Engineer: The target is maleylpyruvate isomerase: MTVPRIRTDDHSVVSGAADDATDRLLRTASGVRPDQIGGPSLLPGWTRGHVLAHVARNADALVRLLEGAREGRQADLYPSRDDRDREIEEGADRGPEEQAADLEDSAERLAEAVRSMPKKAWKFEIRLPDGRVFPAARIPWMRLSEVEYHHVDLGLDYAPGAWPQPFVAEEVESLVARFAAEEELPPVLLRDSGSGEEFRIGAAAGPAVTAQGPASALLAWLSGRADGSRLTVHRDGTPVAEPAAVLPELPPMR

The starting minibinder is: MSRSERWFRSLPPDDQAFLERRYREAAAVFGDSPALRAKFLDFDLAADERGLDIRFYSRLFDFLL

Predicted structure:
């Protein structure tokens, strides 16, 4: 293995990575001008203020899950979605200094909840109303992915190429595994141009197209952050001029 | 009828069918409601108004939830 991998349930290592990712996001947020924060993010319908408010509220949501695990009880990620939506809308109009302070304060509350977790509580099985089941040890990874994806969604200088390689490697493998059995997804052979590693998604009948690029560009396509125009795509051995026109629609990440 | 619902009904039938499928996927997780449907259609309309391919970018709706 040429690059170390992060195991998604290694809560100590992943918490460190999530803290590092949060520090990078805070540096970006501190640089946002008042005339930028109300501008559009890469998420349609959301401003940069919406994205930052969401990341802050996600930290509090994960604290609720950690507190539940600590007490041996189930908790909801978002017990009132109307209140969550309202808090995001109200928070979105704040200036950059207020947004950065909220990000920092909410992230510190999450970091304290992580530090306070008893060893046994990390094994507690969380069962969300939407059917997701995972150990509490997975919560730091959920935070890391929220921070890294939404950092790109701000539509500023932080792009998929800046994602840490261990994060990219694990997310590519996770999404490939999720999409590999999709019976209605046309097959795509993916190649990491840096490592030469190959992956396959799509279980539908028919010939596979091949899509090749840096692992971060593969993840950007797999996660919906890029349309694949930066990938090199071949169909029947022939290069395709417009990758986005040939690459299949991907299913939801959940 | 909202602006996003009017827009949705103006789409080609294949695009309408695609968005209905994506909505049903979200509703299965988050609960079918007029509020969820409005948020979903508002999201996809916002993507369309920016010239984004709704067949690709509709997947990002889950990140707003």
């Amino acid at each position: 293995m040429t690059v170390p991998r992060i195991r998604t349930d290694d809560h100590s290592v992943v918490s460190g990575a999530a803290d590092d990712a949060t520090d990078r996001l805070l540096r970006t947020a501190s640089g946002v001008r008042p005339d930028q924060i109300g501008g559009p993010s890469l998420l349609p319908g959301w401003t940069r203020g919406h994205v930052l408010a969401h990341v802050a509220r996600n930290a509090d949501a994960l604290v609720r899950l950690l507190e539940g695990a600590r007490e041996g009880r189930q908790a909801d990620l978002y017990p009132s979605r109307d209140d969550r939506d309202r808090e995001i809308e109200e928070g979105a109009d704040r200036g950059p200094e207020e947004q950065a302070a909220d990000l920092e304060d909410s992230a510190e509350r999450l970091a304290e909840a992580v530090r306070s977790m008893p060893k046994k509580a990390w094994k507690f099985e969380i069962r969300l109303p939407d059917g997701r089941v995972f150990p509490a040890a997975r919560i730091p990874w959920m935070r890391l992915s929220e921070v890294e994806y939404h950092h790109v969604d701000l539509g500023l200088d932080y792009a998929p190429g800046a994602w840490p390689q261990p994060f990219v490697a694990e997310e590519v493998e996770s999404l490939v595994a999720r999409f590999a059995a999709e019976e209605e997804l046309p097959p795509v052979l993916l190649r990491d141009s840096g490592s030469g590693e190959e992956f396959r998604i799509g279980a539908a009948a028919g010939p596979a197209v091949t899509a090749q690029g840096p692992a971060s560009a593969l993840l950007a396509w797999l996660s919906g952050r890029a349309d694949g125009s930066r990938l090199t795509v071949h169909r029947d051995g022939t290069p395709v001029a417009e990758p986005a026109a040939v690459l299949p629609e991907l299913p939801p990440m959940r | 009828m909202s602006r996003s619902e009017r827009w949705f009904r103006s789409l080609p039938p294949d695009d309408q069918a695609f968005l209905e499928r994506r909505y049903r996927e979200a509703a299965a997780v988050f609960g079918d409601s007029p509020a969820l449907r409005a948020k979903f259609l508002d999201f996809d309309l916002a993507a369309d108004e920016r010239g984004l391919d709704i067949r690709f970018y509709s997947r990002l709706f889950d990140f707003l939830l």

Analyst: Every structure and outcome here comes from computer prediction rather than measurement.

Engineer: The first trial changes the binder's F to L at position 30 and R to D at position 59. F30 rests against target R81 and R254, while R59 hydrogen-bonds to the target backbone at L222, L250 and P251. Does the pair help or hurt?

Analyst: It hurts predicted binding, and no reliable bound arrangement emerges. Aspartate cannot donate arginine's hydrogen bonds, a plausible cause, though either mutation could be responsible.

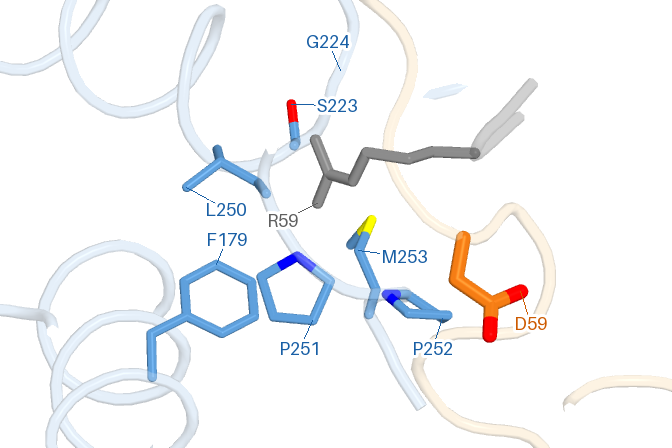
R to D at position 59, overlaid on the earlier pose, with the old side chain gray, the new one orange, and target residues including L250 and P251 blue. In every panel, a dashed line is a polar contact in that particular model; some don't hold up in repeat predictions, and the text doesn't count them.

Engineer: Would E to M at position 25 with L to K at position 64 strengthen the starting design's grip? E25 touches target P252. L64 lies against target L43 and W46, its backbone bonded to R84.

Analyst: No, the modelled grip weakens, and the binder's placement is uncertain. Lysine's charge may sit poorly beside those hydrophobic residues.

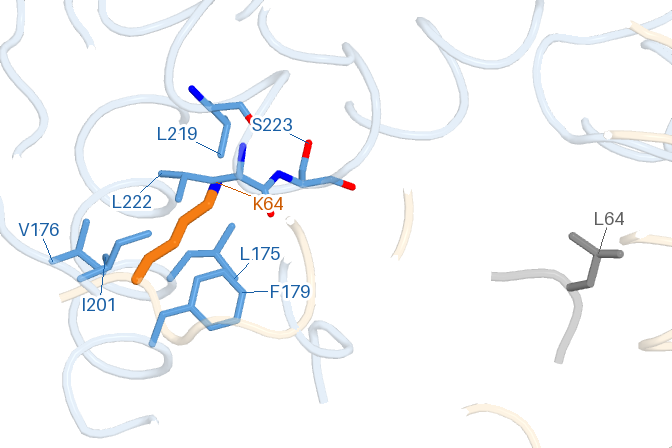
L to K at position 64, overlaid on the earlier pose, with target F179, L219 and L222.

Engineer: Tell me what E to M at position 25 does to affinity alongside F to L at position 63. E25 meets target P252, and F63 meets target H150, R225 and M253.

Analyst: The pair lowers predicted affinity. With no dependable structure and neither mutation tested alone, the cause stays open.

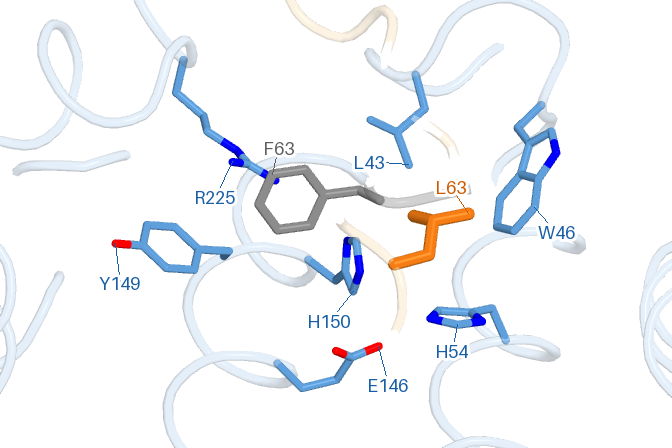
F to L at position 63, with target L43, H150 and R225.

Engineer: True or false: R to M at position 59 with D to I at position 62 would cost some binding. R59 bonds to the target's backbone, while D62 only grazes target P252 and R254.

Analyst: True, predicted binding drops, with no clear docking. Both replacements of R59 remove its hydrogen-bond donors, suggesting that those bonds matter.

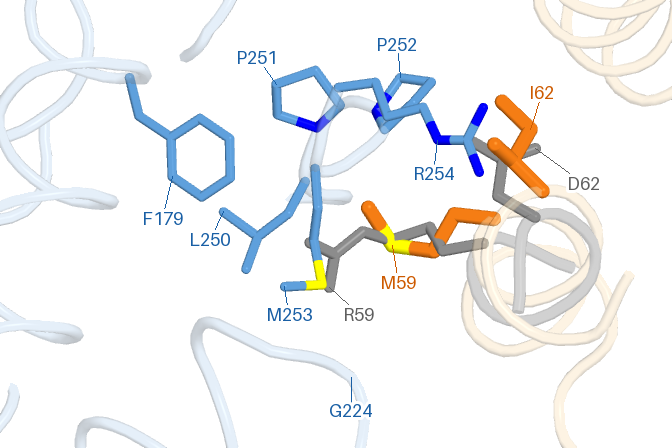
R to M at position 59 and D to I at position 62, overlaid on the earlier pose, with target L250 through R254.

Engineer: Tell me if L to T at position 64 with L to M at position 65 compromises binding. L64 touches target L43 and W46. Both backbones bond to target R84, and L65's also to R81.

Analyst: It doesn't; it strengthens predicted binding, making this the running best. T64 keeps target W46, M65 lies against target R81, and both retain their bonds to R84. Flexible methionine may fit well along the arginine, although the binder's R22, V29 and F30 each give up a contact.

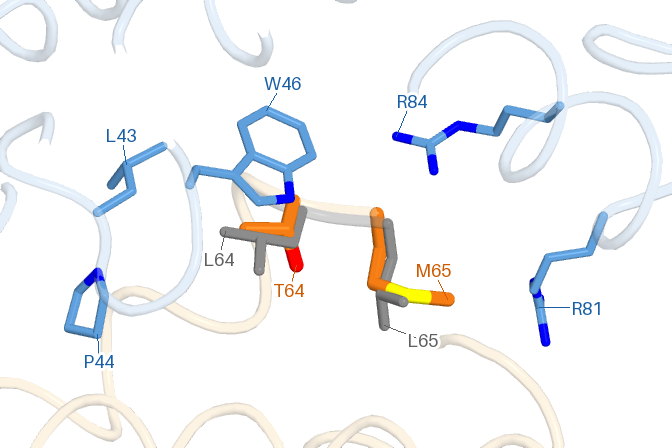
L to T at position 64 and L to M at position 65, with target W46, R81 and R84.

Engineer: Carrying both forward, does L to F at position 52 with M to V at position 65 help or hurt? L52 brushes target P44, and M65 rests on target R81.

Analyst: It hurts badly in the prediction, leaving no trustworthy contacts. Valine may be too short to reach R81, or phenylalanine may crowd the target's loop.

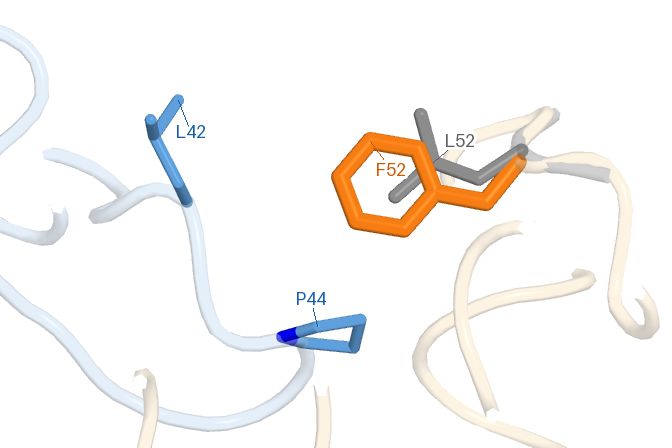
L to F at position 52, overlaid on the earlier pose, with target L42 and P44.

Engineer: Would L to Y at position 36 with A to I at position 47 strengthen the grip? L36 has no consistent target partner, and A47 sits against target P44.

Analyst: No, the computed grip is far weaker and the docking unresolved. Isoleucine may be too bulky where alanine meets the proline.

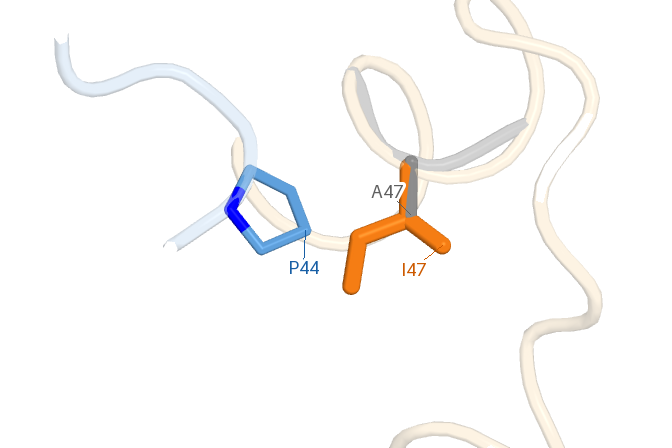
A to I at position 47, overlaid on the earlier pose, with target P44.

Engineer: What do R to A at position 50 and L to F at position 60 do to affinity? R50 bonds to the backbone of target S41, and L60 nestles against target L43 and G224.

Analyst: They lower predicted affinity sharply, and no convincing complex forms. Alanine cannot supply that hydrogen bond, and phenylalanine may overfill leucine's space.

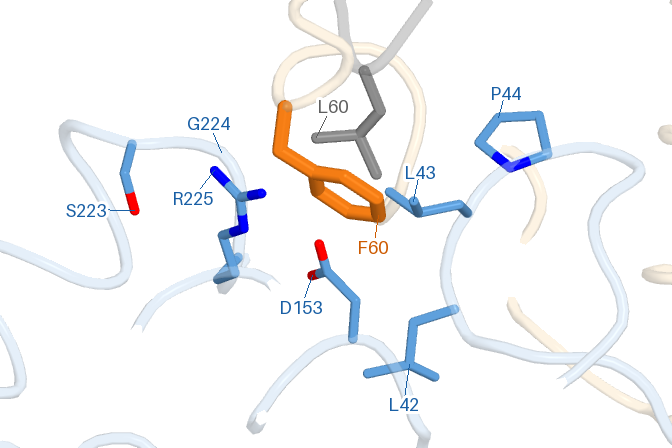
L to F at position 60, with target L43, G224 and R225.

Engineer: True or false: L to D at position 36 with M to Y at position 65 would cost binding. L36 still lacks a regular contact, while M65 touches target R81.

Analyst: True, much of the predicted binding is lost, along with any definite placement. A rigid ring may not follow R81 as methionine can.

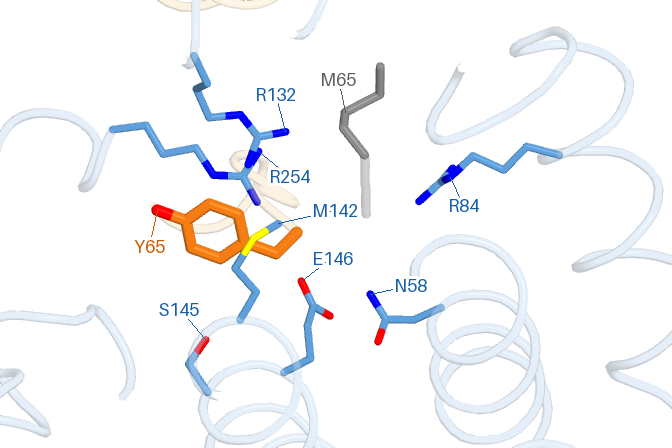
M to Y at position 65, overlaid on the earlier pose, with target R84, R132 and M142.

Engineer: Tell me if R to N at position 55 with F to Q at position 63 compromises binding. R55 forms a salt bridge with target E249, and F63 now touches target L43, R225 and M253.

Analyst: Yes, modelled binding is severely compromised. The new contacts are uncertain, but neutral asparagine cannot keep the salt bridge, which may contribute.

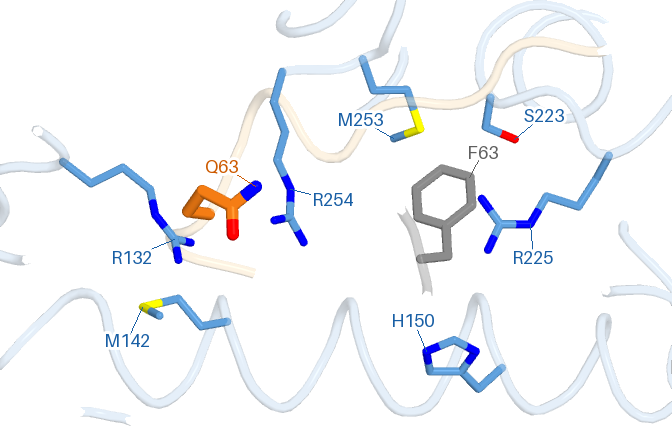
F to Q at position 63, overlaid on the earlier pose, with target H150, R225 and M253.

Engineer: Does R to Y at position 22 with F to D at position 63 help or hurt? R22 bonds to the backbone of target L250, and F63 has those same neighbours.

Analyst: It hurts predicted binding greatly, with no settled arrangement. Losing arginine's bond or partly burying a negative charge could explain it.

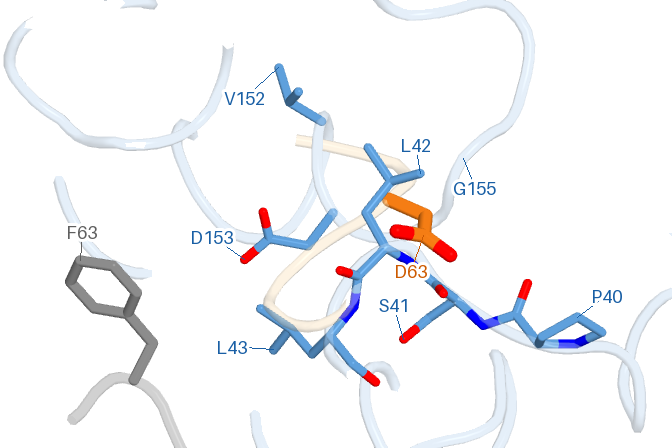
F to D at position 63, overlaid on the earlier pose, with target L43, V152 and D153.

Engineer: Would V to R at position 29 with R to Q at position 50 strengthen the grip? V29 touches target R254, and R50 bonds to target S41's backbone.

Analyst: Yes, predicted binding strengthens, and both mutations join the running best. R29 forms a salt bridge with target D130, despite the nearby positive R132 and R254. Q50 bonds to target G45's backbone, and binder F63 gains target Y149 and H150. Either new polar contact might account for the gain.

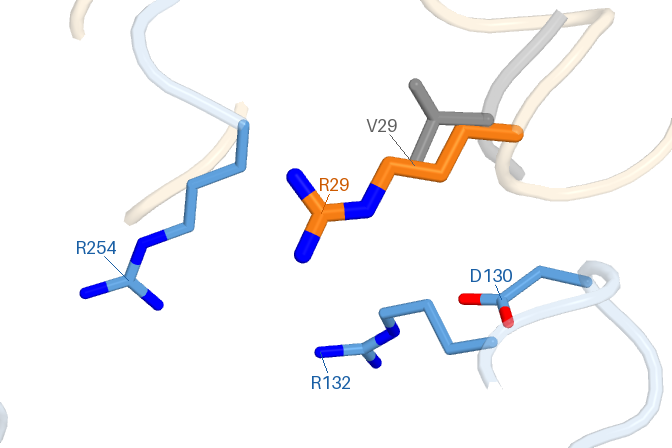
V to R at position 29, with target D130, R132 and R254.

Engineer: Tell me what R to N at position 29 with M to W at position 65 does to affinity. R29 pairs with target D130, and M65 lies along target R81.

Analyst: It lowers expected affinity steeply, leaving the interface undefined. Asparagine lacks arginine's reach and charge, and tryptophan may be too large.

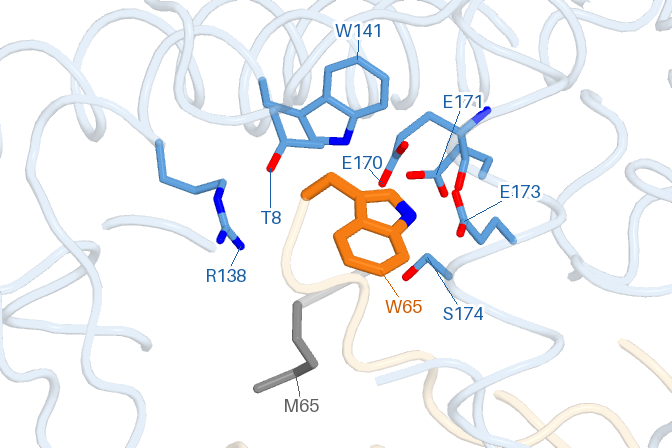
M to W at position 65, overlaid on the earlier pose, with target R138, W141 and E170.

Engineer: True or false: E to I at position 25 with F to Q at position 63 would cost binding. E25 touches target P252, and F63 contacts target Y149, H150, R225, M253 and R254.

Analyst: True, the predicted loss is large, without a reliable structure. Both pairs containing Q63 fare badly, so glutamine may suit this site poorly.

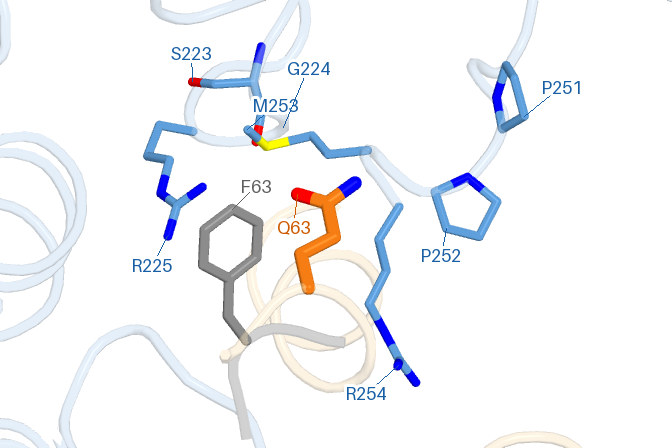
F to Q at position 63, with target R225, M253 and R254.

Engineer: Tell me if R to K at position 21 with F to S at position 63 compromises binding. R21 skims target E249, and F63 has that same broad set of contacts.

Analyst: It doesn't; predicted binding is far stronger, and this becomes the running best. K21 forms a salt bridge with target E184. S63 touches target L43, hydrogen-bonds to R225, and bonds through its backbone to H150. Small, polar serine may fit where the other replacements do not, but its share cannot be separated from lysine's.

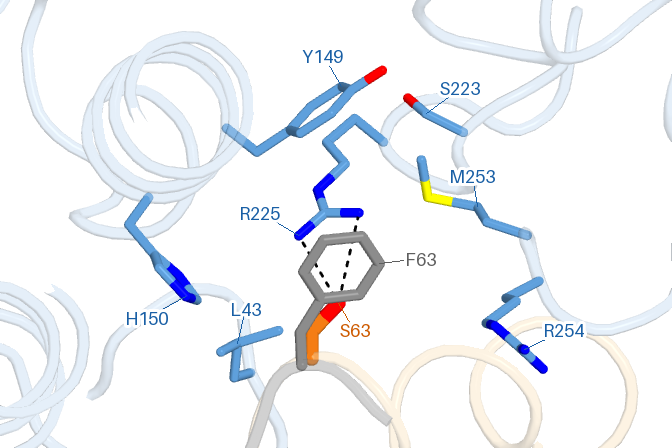
F to S at position 63, with target L43, H150 and R225.

Engineer: Does R to E at position 29 with K to S at position 39 help or hurt? R29 now rests on target R254 without its D130 bridge, and K39 forms a salt bridge with target D85.

Analyst: It hurts heavily in the prediction, and the docking is unclear. Glutamate might seem suited to the target's nearby arginines, so losing the D85 bridge is a plausible cause.

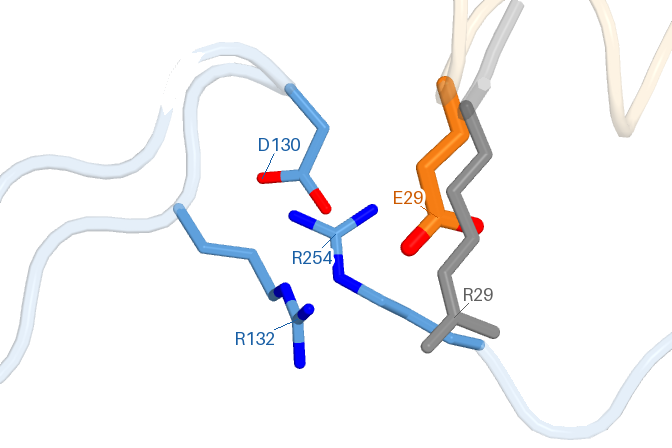
R to E at position 29, overlaid on the earlier pose, with target D130, R132 and R254.

Engineer: Would A to D at position 46 with M to L at position 65 strengthen the grip? A46 touches target P44, and M65 touches target R81.

Analyst: No, the modelled grip is much weaker. D46 meets target P44 and G45, L65 keeps the bond to target R84 but loses R81, and binder S63 loses its bond to target H150. A charge against proline and the lost contacts may both count.

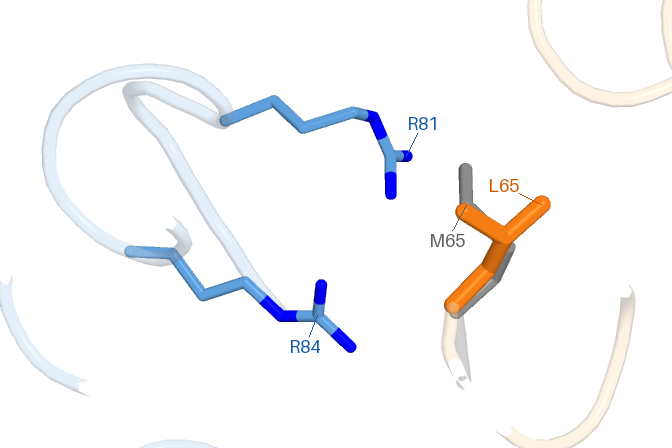
M to L at position 65, with target R81 and R84.

Engineer: Which design is best overall?

Analyst: The one carrying K21, R29, Q50, S63, T64 and M65. Its interface is confidently modelled, and it is predicted to bind far better than the start: MSRSERWFRSLPPDDQAFLEKRYREAAARFGDSPALRAKFLDFDLAADEQGLDIRFYSRLFDSTM

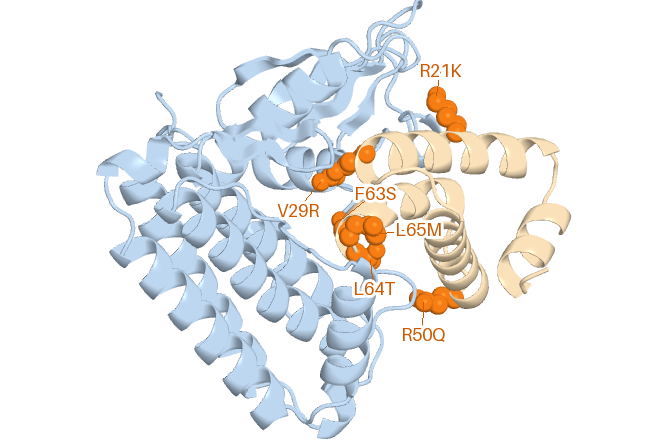
The final complex, with the target pale blue, the binder pale orange, and side chains that differ from the start as orange spheres.

Engineer: What does this target want from a binder?

Analyst: The predictions favor an arginine at binder position 59 donating hydrogen bonds to the target's backbone, supported by R22 and Q50. They favor positive side chains at 21, 39 and 55, facing target E184, D85 and E249, with arginine at 29. Binder alanines 46 and 47 sit against target P44, while hydrophobic F56 and L60 cover target G224. At the binder's end, they favor serine at 63, threonine at 64 and methionine at 65.

They disfavor extra bulk at 47 or 60, aspartate at 46, 59 or 63, glutamine at 63, lysine at 64, and branched or aromatic residues at 65. Because the mutations come in pairs, each single-position preference remains an inference.